Client: A tryptophan near the start of the target sits in the binding site. The target is a nucleotide-binding universal stress UspA family protein from Negativicoccus succinicivorans, and the binder is a 63-residue minibinder.

Target: MKSSWQRILVPTDGSENARRALHEAAQLAMKFGAELQLLTVLEDRLYAGNLIGRGAGERLYSGVVEVSRTPDAEERVDSGLPEHQMAQVREGLRREAATLPQDVPLRMFFAVGDVRETILTVADELNADLIVIGSRGLGSVKGLVLGAASQYVLQHATRPVLVVK

Starting binder: MNARSLFDLDDVVLALRVPEKDAEEQAELFIDYARSVLPDGEDIEVEAIDDDGYVIARLKRRR

Folding the sequences together gives this model.
Amino acid sequence: MKSSWQRILVPTDGSENARRALHEAAQLAMKFGAELQLLTVLEDRLYAGNLIGRGAGERLYSGVVEVSRTPDAEERVDSGLPEHQMAQVREGLRREAATLPQDVPLRMFFAVGDVRETILTVADELNADLIVIGSRGLGSVKGLVLGAASQYVLQHATRPVLVVK
Amino acid sequence: MNARSLFDLDDVVLALRVPEKDAEEQAELFIDYARSVLPDGEDIEVEAIDDDGYVIARLKRRR
């Protein structure tokens, strides 16, 4: 086999749909011996609300930040976000990770930006072989089968995308 | 691709979209995974749909 799934990116917003996608990706990772890359994207209200009002070249950028599985190994990062918000994100990622088998290789990340575009950018930066995403959850509209972020990723990704119902 | 059409049947549980050039190898991975996680006696139905240079494979679960 020339193709393999060795780096699996899983965006999450803490929703039930995202949780189902995460657990599906964990089963994939166990099957293929892959690294699971758990990602939360924060939409900064100033960033989202100020793209138009700030001029074309100016935006908050924090890049991708890796989160340690234990708090005592955590690096300090200047993300431009309040520390309590960063702590909440880190705690949320750790809670999601705690639902997974311990022998799954796992790296956890957060980033600040537009959820749709940032998922694709992080996939490129981490060289993901597969993006696993829920059919709803990430900015979903009530009553739709597939959320706006999932649809955007599906339509614009050049990497394989697995959508979990 | 119209994202609504991915799950237009209630029994579709997973959908994989891949570039056509990689579709055969990726579909093999997908089918291998599906066989490993489905209960005995459950049919695996994989449908390939051409989507403008991409292939969509859908896994259906039968009751």

How do they meet?

Consultant: That tryptophan, Trp5, lies against the binder's first strand and second helix. The strand pairs with the target's Val161 to Lys165, while the first helix covers target Val145, Leu146 and Leu154. All structures and outcomes here are model predictions, with no binding measured. Swaps are always in the binder, and the residues they touch are the target's.

Client: Take A3S, E28M and F30R. Ala3 touches Leu146, Phe30 touches Leu162, and Glu28 has no steady partner.

Consultant: This candidate ranks far worse than the start, and cannot be placed reliably on the target. Putting a charge against greasy Leu162 is a plausible cause.

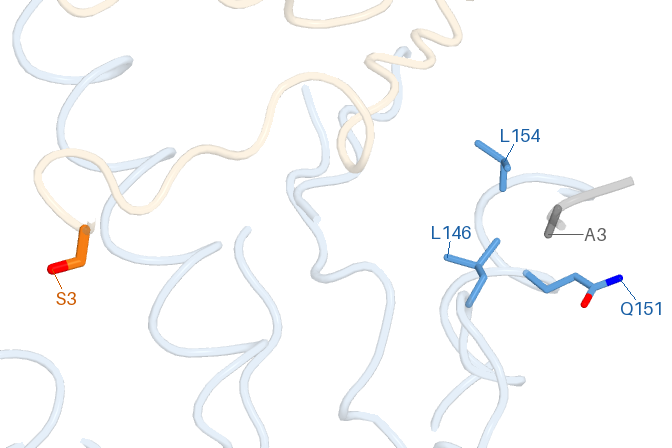
A3S, overlaid on the earlier pose near target Leu146, with the old side chain gray, the new orange and target residues blue. Throughout, dashed lines are the polar contacts of just the one model drawn; the text goes by what most predictions agree on, which may be fewer bonds.

Client: What about V13L, L14M and Q26H? Val13 pairs with the Lys165 backbone, Leu14 touches Glu24 and Val164, and Gln26 meets Pro160 and hydrogen-bonds to Trp5.

Consultant: It ranks better and becomes the running best. Those contacts persist, and Met14 also reaches Leu162. Methionine's flexibility or histidine's ring may improve the fit, but no swap is isolated.

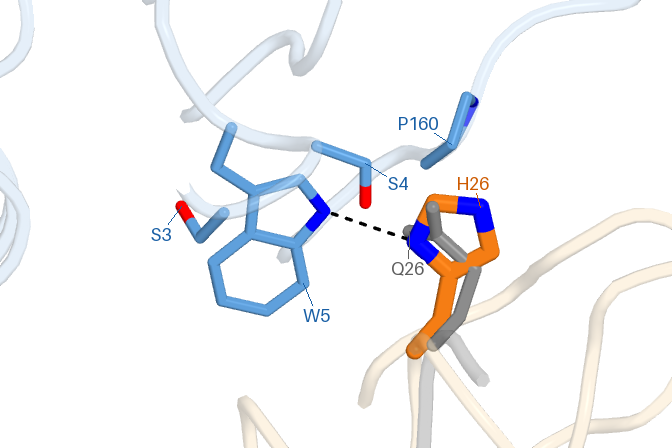
Q26H beside target Trp5 and Pro160.

Client: And R4Q, D8P and L16R? Of these, only Leu16 has steady contacts, with Trp5 and Leu162.

Consultant: The set is computed to be highly unfavorable, leaving no trustworthy pose. Arginine probably suits that hydrophobic patch poorly, and proline may disrupt the binder's first helix.

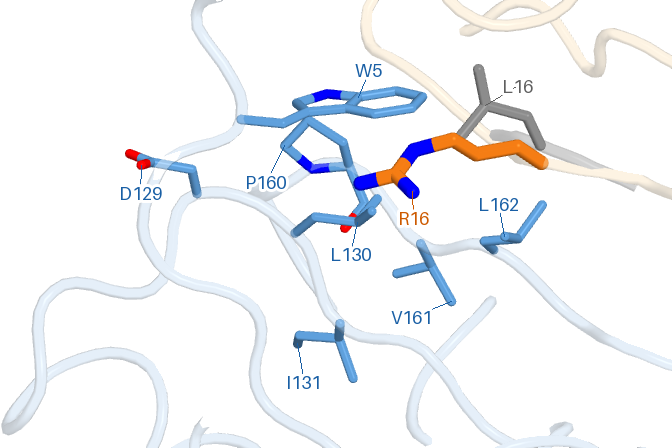
L16R, overlaid on the earlier pose near target Trp5 and Leu162.

Client: Consider R17M, E25R and D32Q. Arg17 hydrogen-bonds to the Leu154 and Ala157 backbones, Glu25 bonds to Ser4, and Asp32 forms a salt bridge with Lys31.

Consultant: It underperforms in silico. Met17 still rests on Leu154, but all those polar side-chain links disappear, which may explain the drop.

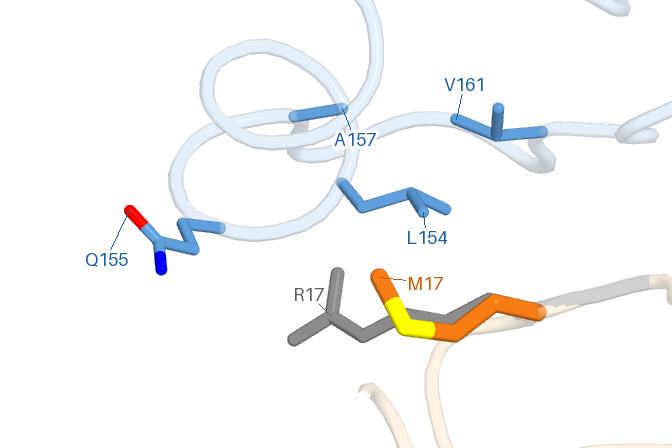
R17M near target Leu154 and Ala157.

Client: How about L9N, A15V and L29M? Leu9 and Ala15 make backbone bonds to Lys165 and Val163, respectively; Leu29 touches Ser3, Trp5 and Phe32.

Consultant: It ranks about level, so the running best stays. All three keep their contacts, as one might expect of backbone bonds and a similarly sized hydrophobic replacement.

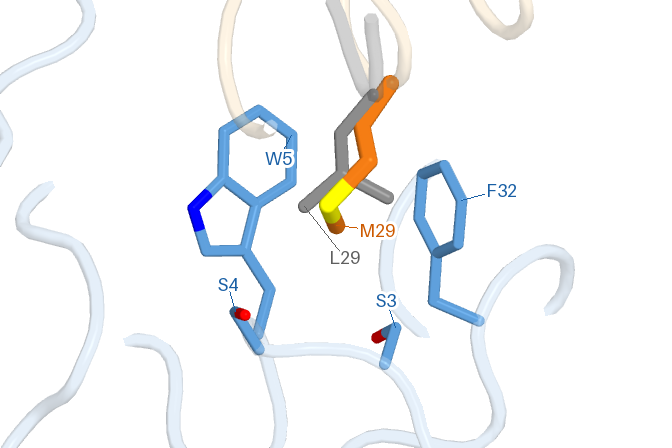
L29M near target Ser3, Trp5 and Phe32.

Client: Then L16F and R17W, where leucine meets Trp5 and Leu162, and arginine bonds to Leu154 and Ala157?

Consultant: They are predicted to weaken binding greatly. Phe16 adds Pro160 and Trp17 lies against Val161, but arginine's side-chain bonds vanish. Adjacent bulky rings may also crowd the paired strands.

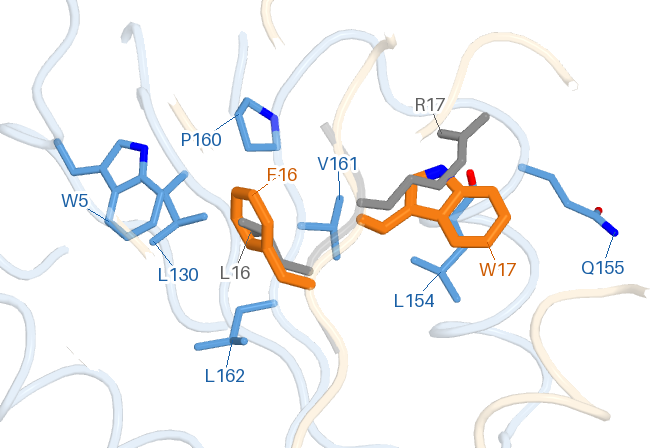
L16F and R17W near target Trp5, Leu154 and Val161.

Client: What of R17V and L29V? Arg17 has those same bonds, and Leu29 spans Ser3, Trp5 and Phe32.

Consultant: The pair ranks worse. Val17 keeps the strand pairing without the side-chain bonds, and Val29 misses Ser3. Both may be too short.

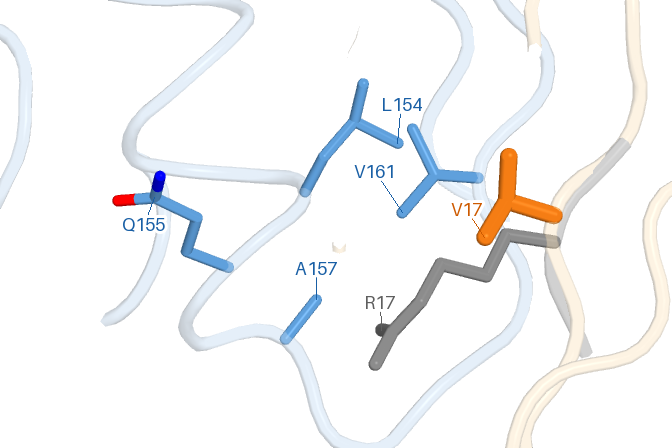
R17V near target Leu154 and Ala157.

Client: Suppose R17V and L29V come with H26I. His26 touches Pro160 and hydrogen-bonds to Trp5.

Consultant: That ranks far worse than the running best. Ile26 touches both residues but cannot make the bond. Since H26I alone separates this candidate from the previous one, a polar partner for Trp5 seems valuable.

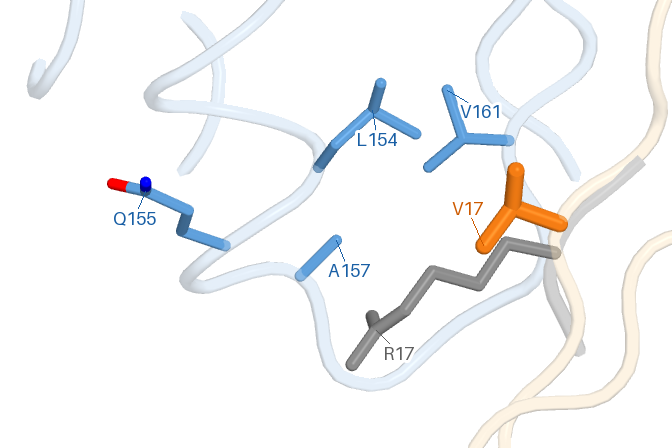
R17V in this candidate, near target Leu154 and Val161.

Client: And M14F with L29W? Met14 touches Glu24, Leu162 and Val164; Leu29 sits on Ser3, Trp5 and Phe32.

Consultant: In silico it underperforms by a wide margin. Trp29 reaches further, to Met1, Lys2 and Ser4, yet Phe14 loses Leu162 and the binder's Tyr33 loses packing against Glu24 and Phe32. The extra bulk may displace good contacts.

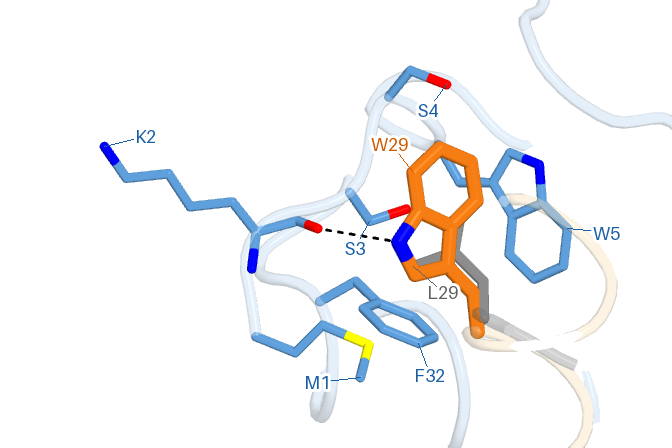
L29W near target Met1, Trp5 and Phe32.

Client: Take A3F, A15V and F30L. Ala3 now touches Gln151, Ala15 pairs with Val163, and Phe30 meets Leu162.

Consultant: These are predicted to strengthen binding, and all join the running best. Phe3 lies against Leu154 and Gln155, while Val15 and Leu30 keep the old contacts. The ring plausibly covers more of the target's helix, though the credit cannot be divided.

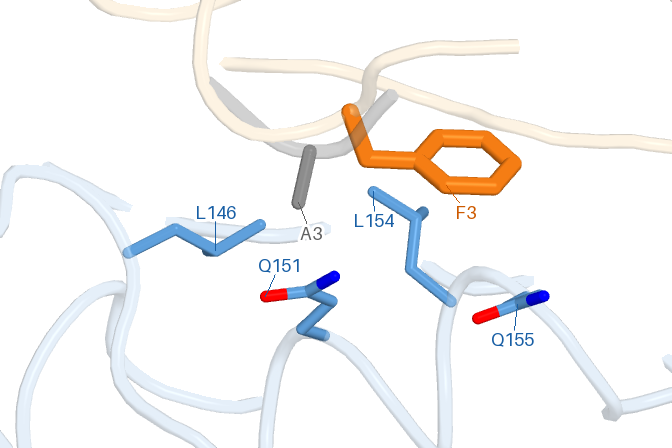
A3F near target Leu154 and Gln155.

Client: What about H26Q and Y54G? His26 bonds to Trp5, and Tyr54, in the third strand, touches Thr158.

Consultant: The result is computed to be very unfavorable. Gln26 keeps histidine's contacts, whereas Gly54 loses Thr158. Glycine may also loosen the binder's sheet.

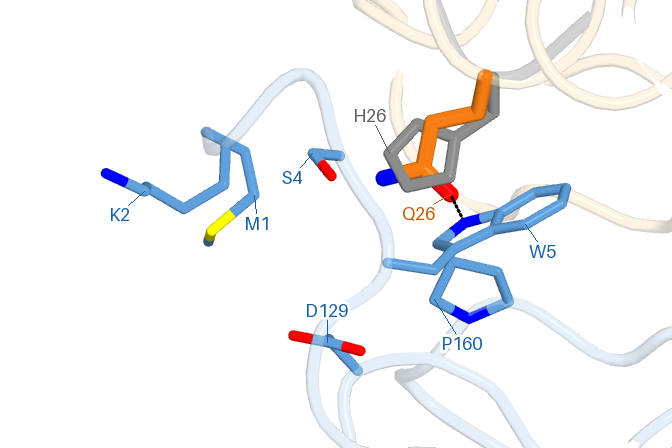
H26Q beside target Trp5 and Pro160.

Client: How do R4E, E28R and A57D fare? Arg4 touches Leu144 and Gln151; the others have no steady partners.

Consultant: They rank worse. Glu4 shifts to Val145, and Arg28 and Asp57 stay off the target. Aspartate is a poor strand former, so the cost could lie within the binder.

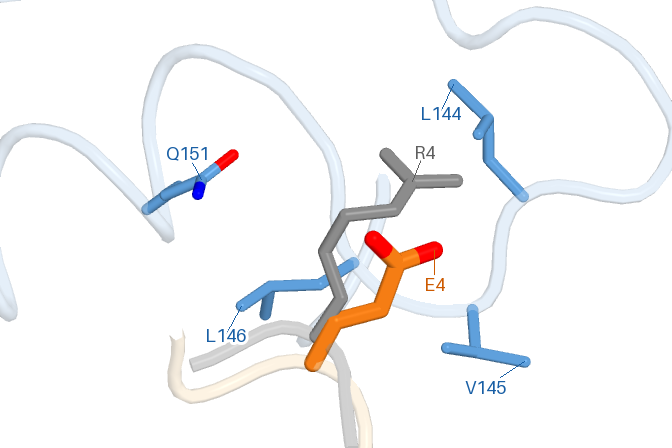
R4E near target Leu144, Val145 and Gln151.

Client: And L29M with A57D? Leu29 touches Ser3, Trp5 and Phe32; Ala57 is away from the interface.

Consultant: It underperforms badly in silico, although Met29 keeps those contacts. L29M appeared in a neutral candidate, so suspicion falls on Asp57, perhaps through the fold.

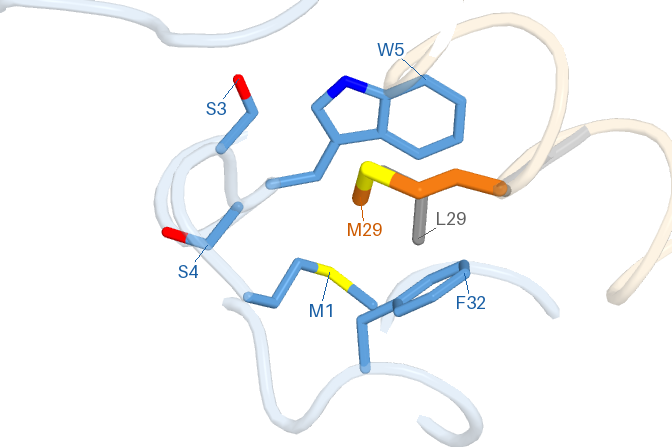
L29M among target Ser3, Trp5 and Phe32.

Client: Consider L16W, H26A and L30I. Leu16 and Leu30 both touch Leu162, and Leu16 and His26 both meet Trp5.

Consultant: Binding is predicted to weaken. Trp16 adds Leu28 and Leu130, but Ala26 gives up Pro160 and the Trp5 bond, and Ile30 loses steady contact. Those losses probably outweigh the gain.

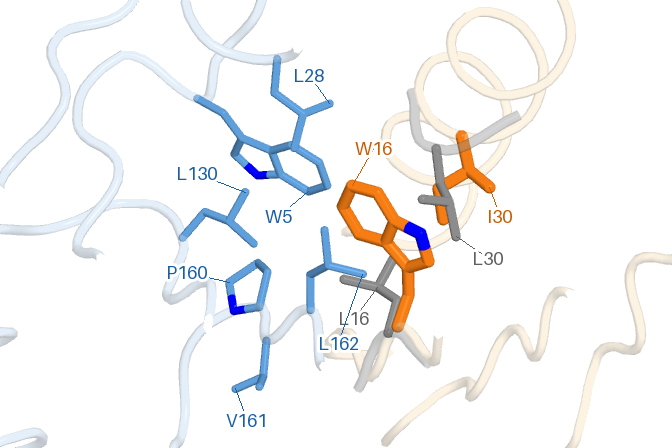
L16W and L30I near target Trp5, Leu130 and Leu162.

Client: What of R4I, M14L and R17K? Arg4 touches Leu144 and Gln151, Met14 touches Glu24 and Leu162, and Arg17 bonds to Leu154 and Ala157.

Consultant: This set is computed to be unfavorable. Ile4 moves to Val145 and Leu146, Leu14 trades Leu162 for Val164, and Lys17 keeps the Leu154 bond but loses Ala157. Charge alone may not replace arginine's broad hydrogen-bonding tip.

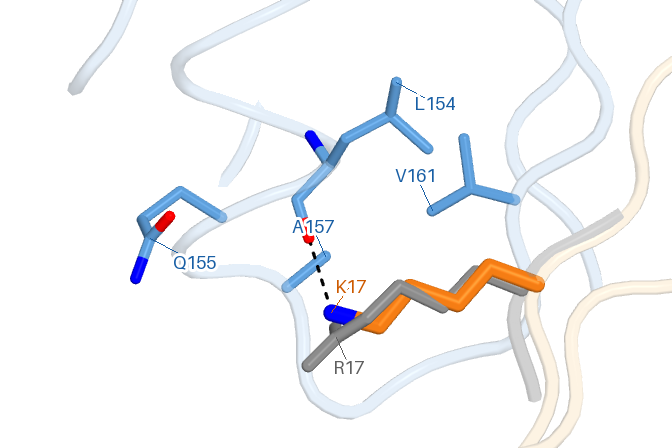
R17K near target Leu154 and Ala157.

Client: Then V12Y, L13I and L30F? Val12 grazes Lys165, Leu13 pairs with its backbone, and Leu30 meets Leu162.

Consultant: It ranks worse. The contacts are essentially unchanged and offer no explanation.

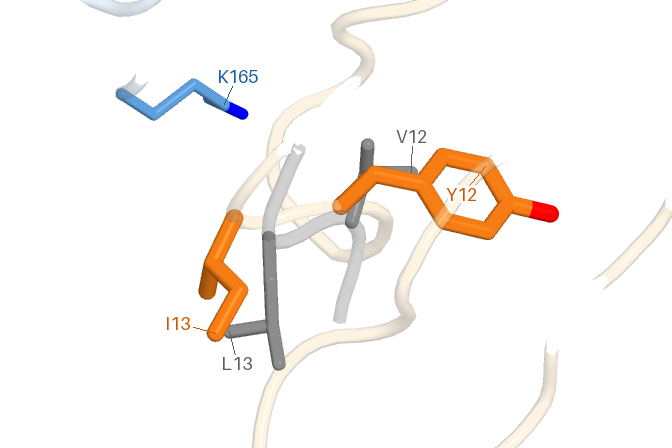
V12Y and L13I beside target Lys165.

Client: And L13K with M14S? Leu13 pairs with Lys165, and Met14 touches Glu24 and Leu162.

Consultant: The pair is computed to be roughly neutral and is not kept. Lys13 preserves the pairing, while Ser14 only brushes Leu162 to Val164. The backbone apparently matters more here than the side chains.

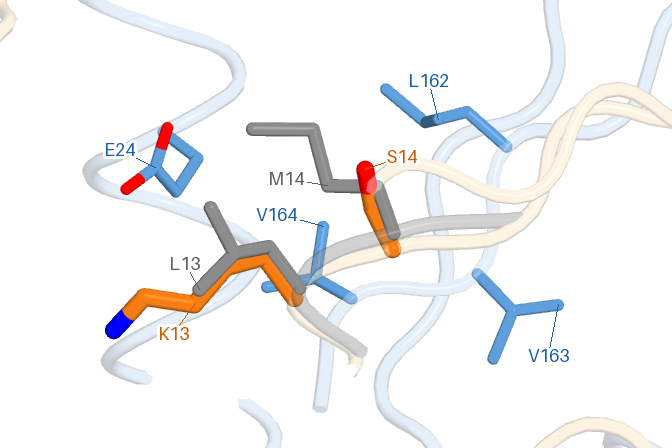
L13K and M14S near target Glu24 and Leu162 to Val164.

Client: How about D32G and S36N? Both old residues touch Lys31, Asp32 through a salt bridge.

Consultant: This candidate outperforms the running best in silico and replaces it. Gly32 has no steady contact and Asn36 only skims Lys31, so the bridge looks dispensable. Elsewhere, the binder's Arg4 gains Leu146 and its Phe7 gains Leu154 and a backbone bond to Lys165, though its Arg17 loses Ala157. The binder may settle differently, but the cause is unclear.

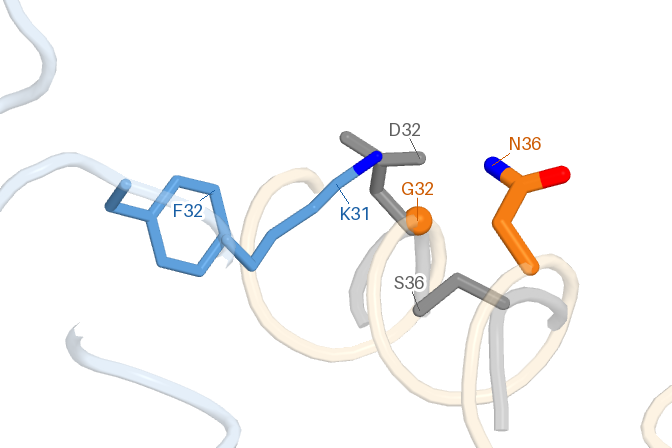
D32G and S36N near target Lys31 and Phe32.

Client: Which design is best overall?

Consultant: That one, carrying A3F, V13L, L14M, A15V, Q26H, F30L, D32G and S36N. It ranks far better than the start, with a confidently predicted interface.

Final binder: MNFRSLFDLDDVLMVLRVPEKDAEEHAELLIGYARNVLPDGEDIEVEAIDDDGYVIARLKRRR

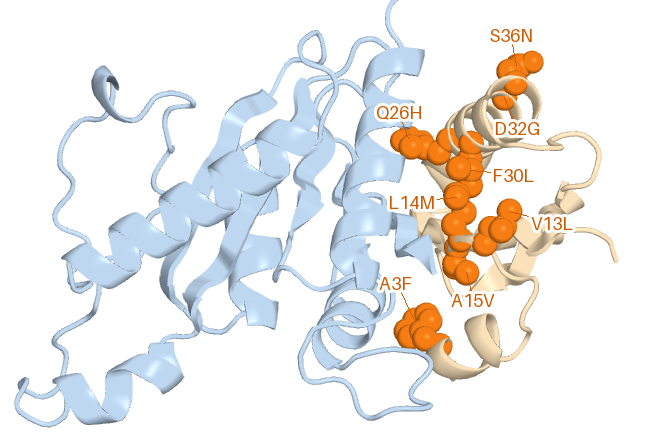
The final complex, with the target pale blue, the binder pale orange and side chains changed from the start as orange spheres.

Client: So what does this target want?

Consultant: The predictions favor a strand whose positions 13, 15 and 17 pair with target Lys165, Val163 and Val161, with arginine at 17 also bonding to the Leu154 backbone. Around target Trp5 and Leu162, they favor medium hydrophobic side chains, such as leucine at binder positions 16, 29 and 30, and a hydrogen-bonding residue at 26, with histidine in the best design. Binder Phe3, Arg4 and Phe7 cover the patch from target Val145 to Gln155, and binder Tyr33 lies along the helix from target Glu24 to Phe32. Positions 13 and 14 look more forgiving.

Although most swaps are judged only in groups, the predictions argue against arginine at 16 or 30, large rings at 16, 17 or 29, a nonpolar residue at 26, and glycine at 54 or aspartate at 57.